# Exploring a nanobody against a FeoC domain protein

The target is the transcriptional regulator HTH-type FeoC domain-containing protein from Prosthecochloris.

Target sequence: MSLVDLKDYLQKRKRVSIGDLSIHFRTSSTALEPMLEHWVRKGSVQKVAHEGCCQGTHVGCSCGGNHQEWYEWTGG

Starting nanobody, numbered sequentially along the chain: QVKLQESGGGLVQPGESLTLSCAVSVRVSSFDLLGWYRQAPGKQREMVASIAGNGLEFYLDSVKGRFTVSRDNTKNTVKLQMNSLKPEDTAIYYCNARREVRGRKLAYWGQGTQVTVSS

Here is the predicted structure of the unmutated complex.
């Protein structure tokens, strides 16, 4: 697997969670994150704000703190 | 405490080969990702090659086919075989290890070894 394989998958999917990437590539999020950061630095991918979680992370929020990181293809 | 020690850097001519080695003070099988980064003067540090816990290997496009990453669970080492070296490969090369411990993502770095490919 190359870093281009990861980029091509993101280009195809446009927007994908770290959990879906982990399942697809059968590789832990801890292993995938440095590879995703490579493409973030290149400007091809961006890390997006938390999906489906309360803004501000205050008392009464039911997110549980287990929301996934999302990555989006920017076309670079 | 986890310690990483690189060796094998040096000065070579274009087209030559080098093998970098990284001695790891704990079992390499305890990590999610092991690999190599490099930083050339005036540039950002970049991933060069990595190997995941499941054995998948990842390469920077400019080194794919020339560089090979490997780990030896018996010797607790990570190696980078660098073939067909080019002047643009000149950099300080760092060993890196990453794992998650009780929900925390931890990264460990060596001190670096210089690789210089003369033009």
């Amino acid at each position: 697997m190359s870093l281009v394989d990861l980029k091509d998958y993101l280009q195809k999917r446009k927007r994908v969670s770290i959990g879906d990437l982990s399942i697809h590539f059968r590789t832990s999020s801890t292993a995938l994150e440095p590879m995703l950061e490579h493409w973030v630095r290149k400007g091809s991918v961006q890390k997006v704000a938390h999906e489906g979680c309360c803004q501000g992370t205050h008392v009464g929020c039911s997110c549980g703190g287990n929301h996934q990181e999302w990555y989006e293809w920017t076309g670079g | 405490q986890v310690k990483l020690q690189e060796s094998g850097g040096g000065l070579v001519q274009p087209g030559e080969s080098l093998t970098l080695s990284c001695a790891v003070s704990v079992r390499v099988s305890s990590f999610d990702l092991l690999g190599w980064y490099r930083q050339a003067p005036g540039k950002q540090r970049e991933m060069v090659a990595s190997i995941a816990g499941n054995g998948l290997e990842f390469y920077l496009d400019s080194v794919k086919g020339r560089f090979t990453v490997s780990r030896d669970n018996t010797k607790n080492t990570v190696k980078l075989q660098m073939n067909s070296l080019k002047p643009e490969d000149t950099a300080i090369y760092y060993c890196n290890a990453r794992r998650e411990v009780r929900g925390r993502k931890l990264a460990y770095w060596g001190q670096g070894t210089q690789v210089t490919v003369s033009s």

All structures here are predicted, and each substitution's effect is inferred from those predictions rather than measured.

## S30T

What does an extra methyl group do at binder position 30, in CDR1? S30T leaves predicted binding about the same. Neither serine nor threonine keeps a consistent contact with the target. Elsewhere, binder L56 settles against target M1 with no evident benefit, and the starting design remains the running best.

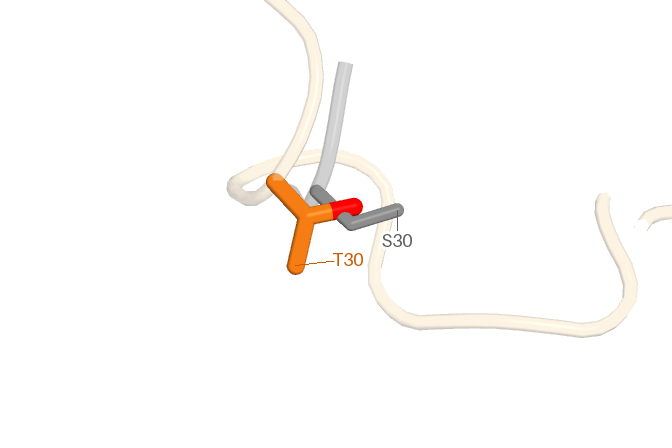
S30T, with the old side chain in gray and the new in orange; target residues, blue in close-ups, are too distant to appear here. Each close-up shows one of several predicted models, with close polar atoms joined by dashes; the text follows the consensus of the predictions, so the two can differ.

## E100Q

Does the negative charge of binder E100, in CDR3, matter? E100Q is predicted to bind about as well as the running best. Glutamine is similar to glutamate in size and keeps the hydrogen bond to target T30, so the charge seems dispensable.

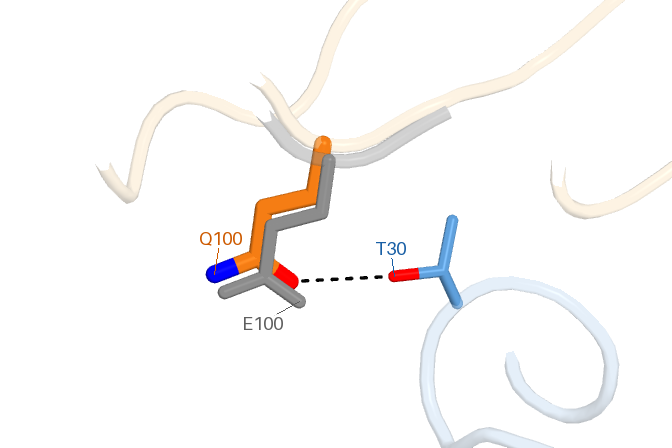
E100Q in the binder, beside target T30.

## K105W

How does a bulky aromatic ring fare at binder position 105, also in CDR3? K105W is predicted to bind far worse. The lysine lies against target E33 and forms a salt bridge with it, which tryptophan cannot do. That loss is a likely cause, though the mutant's placement is too uncertain to show what the ring does.

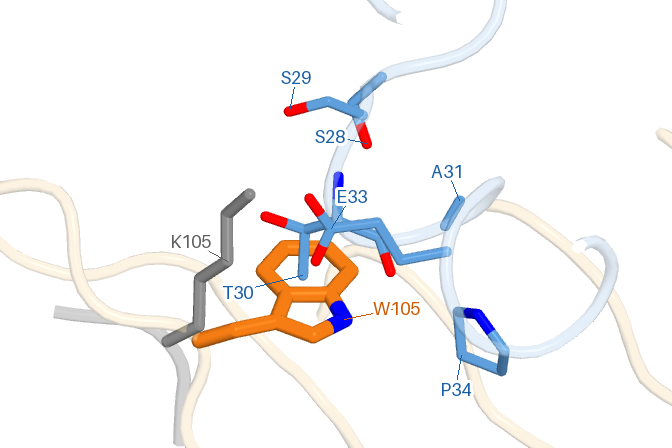
K105W laid onto the earlier design's pose, with target residues including T30, E33 and P34.

## R98S

What happens when binder R98, in CDR3, shrinks to serine? Predicted binding is essentially unchanged with R98S. The arginine rests on target P34, whereas serine only grazes target T30. The contact with the proline apparently adds little, perhaps because binder L33 and M47 also cover it.

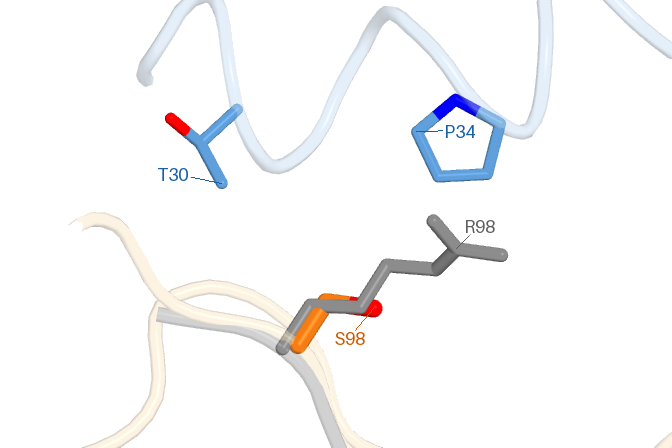
R98S in the binder, with target T30 and P34.

## K105L

Can leucine stand in for the binder's lysine at 105? K105L is predicted to destabilize the complex. Leucine offers a hydrocarbon surface like the stem of lysine, but no charge to pair with target E33. The mutant cannot be placed reliably, so the missing salt bridge is again an inferred cause.

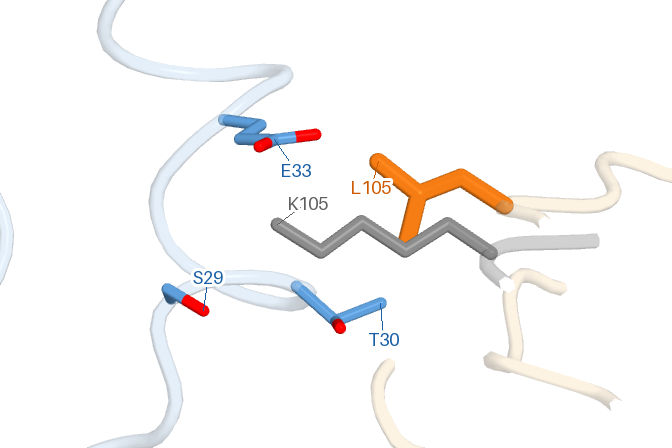
K105L in the binder, with target S29, T30 and E33.

## F58M

Does binder position 58, in CDR2, need its aromatic ring? F58M makes little difference to predicted binding. Methionine nestles against target M1 and M35 just as phenylalanine does, and binder L56 picks up a contact with target M1. A flexible nonpolar chain seems to suit these two methionines as well as a ring.

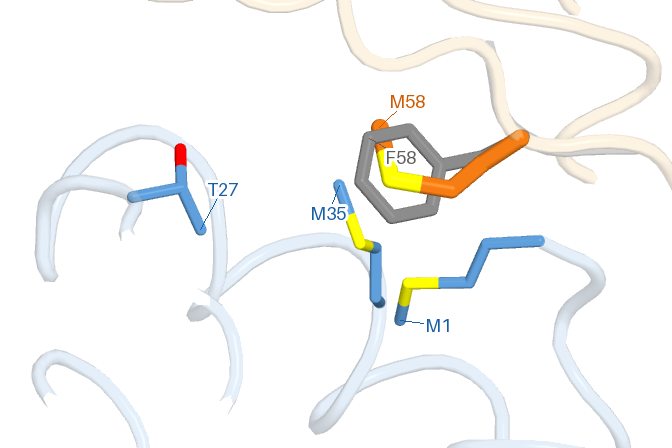
F58M in the binder, with target M1, T27 and M35.

## K105D

What if the charge at binder position 105 is reversed? Predicted binding is weaker with K105D. Aspartate cannot replace the salt bridge from lysine to target E33, and the two acids might repel each other. This is chemical reasoning only, since the prediction settles on no trustworthy arrangement.

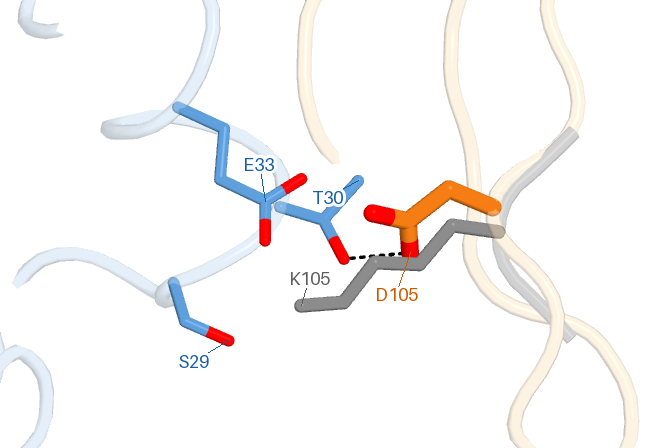
K105D in the binder, with target S29, T30 and E33.

## F58Q

How does a polar amide do at binder position 58? F58Q is predicted to bind much worse. No dependable pose emerges to compare with the phenylalanine's fit against target M1 and M35. Glutamine is close in size to the tolerated methionine, which points to polarity as the problem: an amide is costly to bury without hydrogen-bond partners.

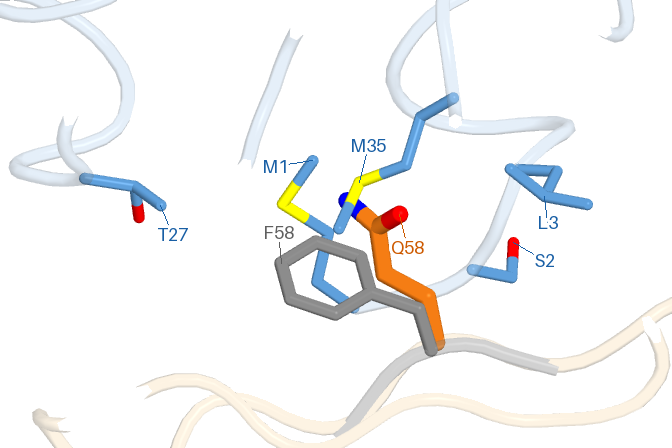
F58Q laid onto the earlier design's pose, with target residues including M1, L3 and M35.

## D32V

What comes of swapping the binder's acidic D32, in CDR1, for valine? D32V has no clear effect on predicted binding. Aspartate sits against target T30, and valine touches both T30 and its neighbor A31. The added nonpolar contact brings no apparent net gain.

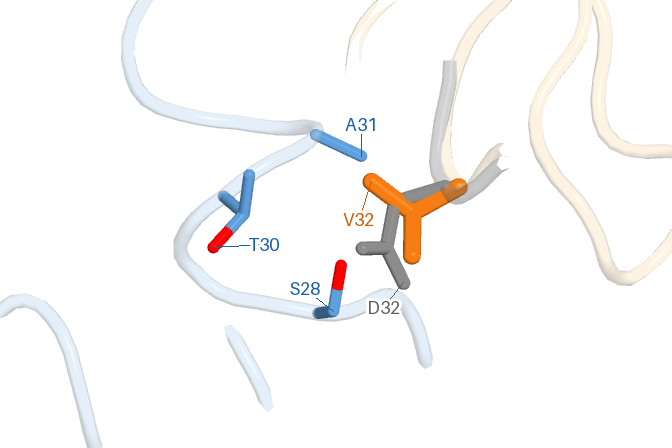
D32V in the binder, with target S28, T30 and A31.

## Y59G

What if binder Y59, in CDR2, loses its side chain altogether? Y59G is predicted to bind about as well as the running best. Tyrosine only brushes target M1, S2 and L3, and glycine keeps a faint contact with L3. There seems to be little side-chain packing to lose.

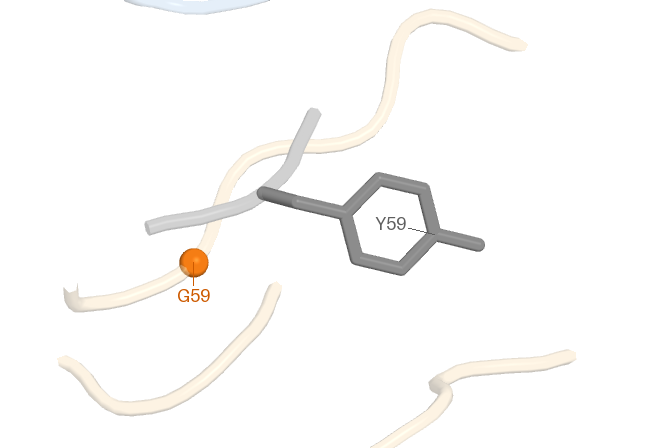
Y59G in the binder, with no target residue near enough to draw.

## D32P

How does the binder's CDR1 respond to a rigid proline at position 32? Predicted binding holds steady with D32P. Proline leans on target T30 as aspartate does, while binder L56 gains a contact with target M1. Together with the valine result, this suggests that the position does not need an acid.

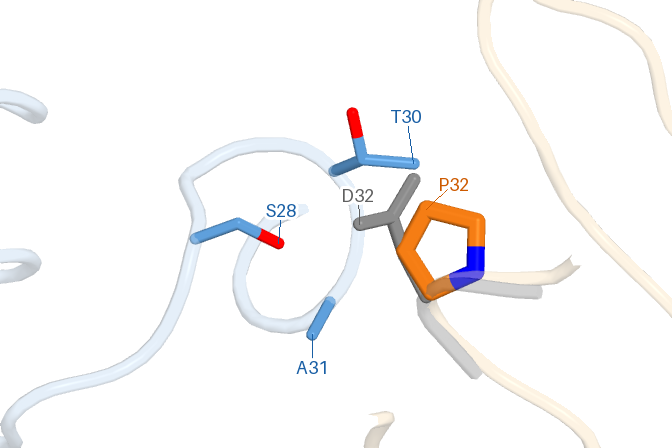
D32P in the binder, with target S28, T30 and A31.

## R99N

Does the long, charged side chain of binder R99, in CDR3, contribute? R99N is predicted neither to stabilize nor to destabilize the complex appreciably. Both residues merely skim target T30, although binder K105 now rests against that threonine. The running best is still the starting design.

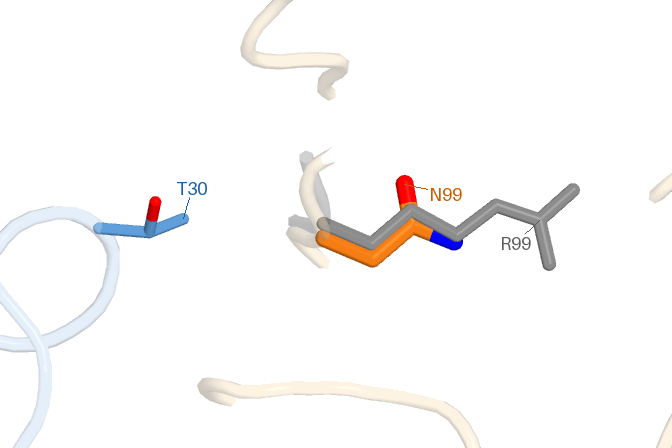
R99N in the binder, beside target T30.

## K105R

What does arginine do in place of lysine at binder position 105? K105R is predicted to bind better and becomes the running best. Arginine keeps the packing and salt bridge with target E33, adds a salt bridge to target E69, and lies along target S29 and T30.

Its broad guanidinium group can engage acids in more than one direction, which plausibly explains the gain. Tryptophan, leucine and aspartate all lack a positive charge and all weaken predicted binding, so charge appears to be the main requirement here.

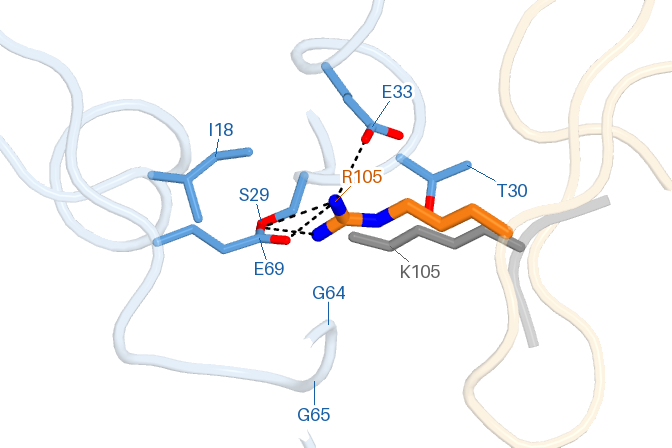
K105R in the binder, with target residues including S29, T30, E33 and E69.

## L56W

With K105R carried forward, what does a larger side chain do at binder position 56, in CDR2? L56W is predicted to bind worse and is not kept. Leucine lightly touches target F25, R26 and T27, whereas tryptophan lies against target M1. These contacts do not explain the loss, but they show that a new contact is no guarantee of a gain.

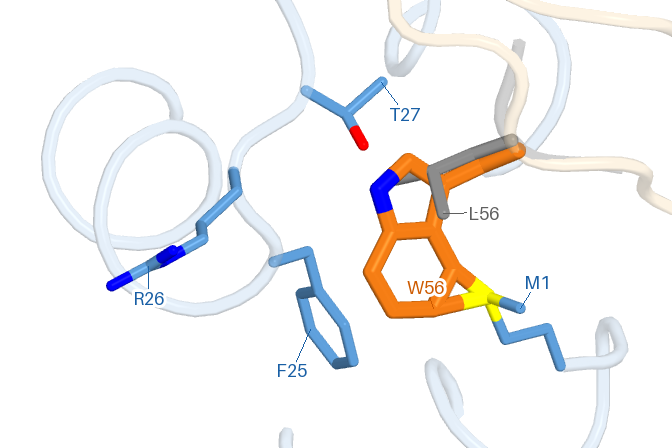
L56W in the binder, with target M1, F25, R26 and T27.

## Y59W

How does tryptophan compare with tyrosine at binder position 59? Y59W is predicted to stabilize the complex, and it joins K105R in the running best. In the K105R design, the tyrosine's backbone already hydrogen-bonds to the backbone of target M1 and L3. Tryptophan preserves that pairing and adds packing against target M1 and S2, so its larger ring may help hold the target's N-terminus.

Other shifts could also contribute. Binder L56 meets target T27 and binder F58 reaches target L32, while binder M47 loses contact with target P34.

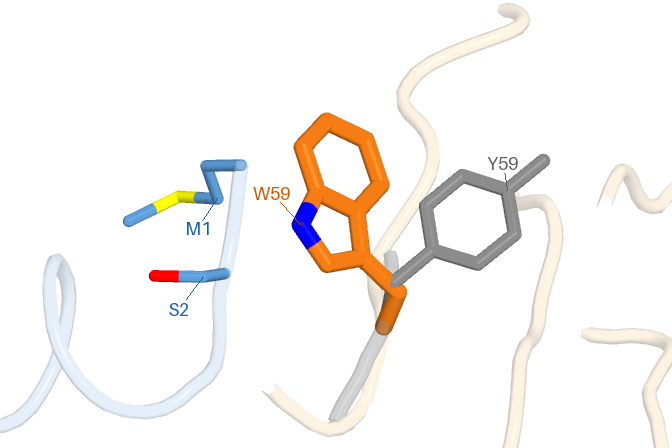
Y59W in the binder, with target M1 and S2.

## E100S

What happens when binder E100 is shortened to serine? E100S leaves predicted binding about level, and the running best keeps its glutamate. In this background, glutamate makes only a glancing contact with target T30, as does serine. As with E100Q, removing the charge seems to cost little.

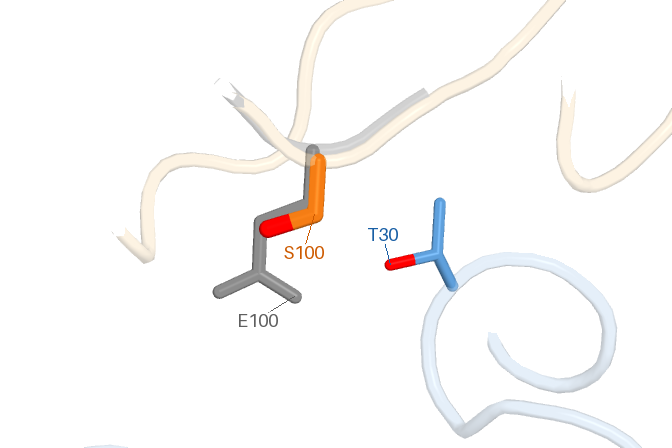
E100S in the binder, beside target T30.

## N54S

And what does serine do at binder position 54, in CDR2? Predicted binding is stronger with N54S, which is added to the running best. Asparagine hydrogen-bonds to the backbone of target R26. Serine instead hydrogen-bonds to target T27 and tucks against it, while binder L56 gives up its own contact with that threonine. The shorter side chain may fit this target loop more closely.

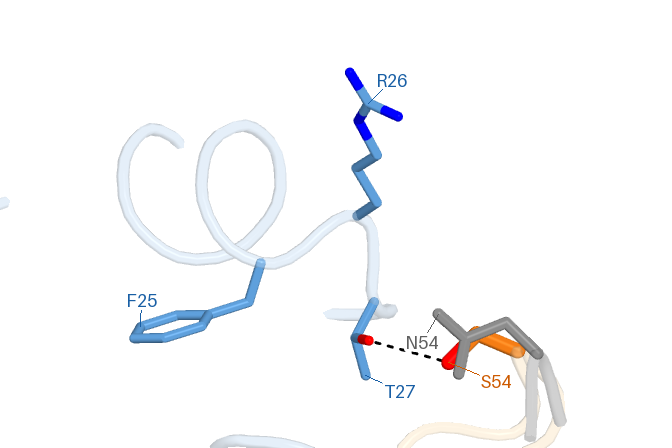
N54S in the binder, with target F25, R26 and T27.

## F58R

How does arginine fare at binder position 58? F58R is predicted to destabilize the complex severely, so phenylalanine stays. In the running best, the ring sits among target M1, L32 and M35, while the mutant yields no reliable picture of the interface. Burying a charge in that nonpolar patch is probably costly, consistent with methionine being tolerated and glutamine not.

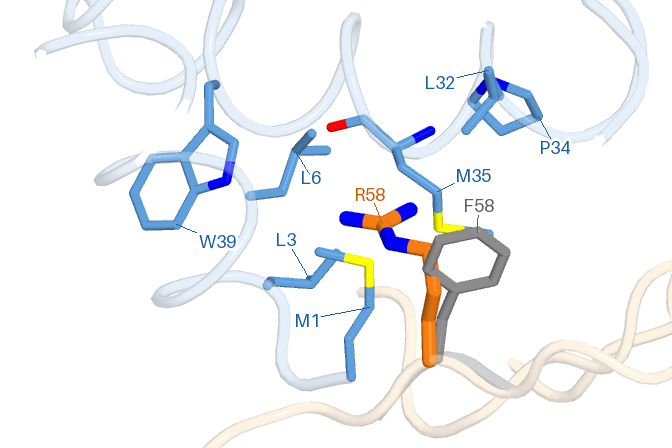
F58R laid onto the earlier design's pose, with target residues including M1, L32 and M35.

## N54S+Y59W+K105R

The best design overall is N54S+Y59W+K105R. It is predicted to bind far better than the starting nanobody, and its interface is modelled with confidence.

Final sequence: QVKLQESGGGLVQPGESLTLSCAVSVRVSSFDLLGWYRQAPGKQREMVASIAGSGLEFWLDSVKGRFTVSRDNTKNTVKLQMNSLKPEDTAIYYCNARREVRGRRLAYWGQGTQVTVSS

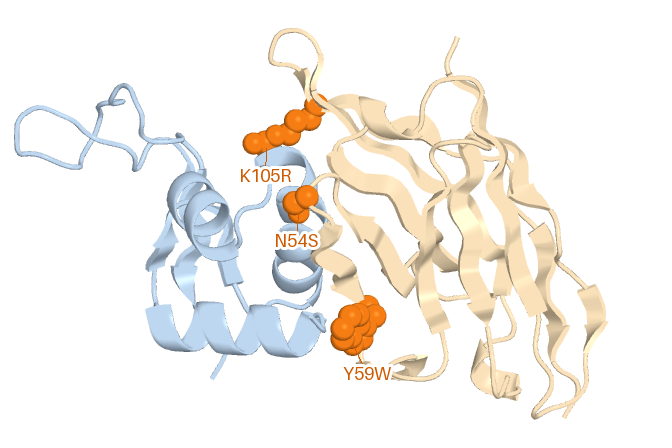
The whole final complex, with the target in pale blue, the binder in pale orange and the side chains that differ from the start as orange spheres.

## What this target wants from a binder

The predictions favor a positive charge at binder position 105, preferably arginine, which reaches both target E33 and E69. They also favor a sizeable nonpolar side chain at binder position 58, facing target M1, L32 and M35. Phenylalanine serves there, and methionine does about as well in the starting design. Binder L33 and the framework residue M47 also touch target M35, but their importance is untested.

In the binder's CDR2, predicted binding benefits from tryptophan at 59, which adds packing to the backbone pairing with the target's N-terminus, and from a small, hydrogen-bonding serine at 54 beside target T27. Binder positions 30, 32, 98, 99 and 100 tolerate the substitutions tried without a clear gain.

The choices to avoid, according to the predictions, are a neutral or acidic residue at binder position 105, a polar or charged one at 58, and tryptophan at 56.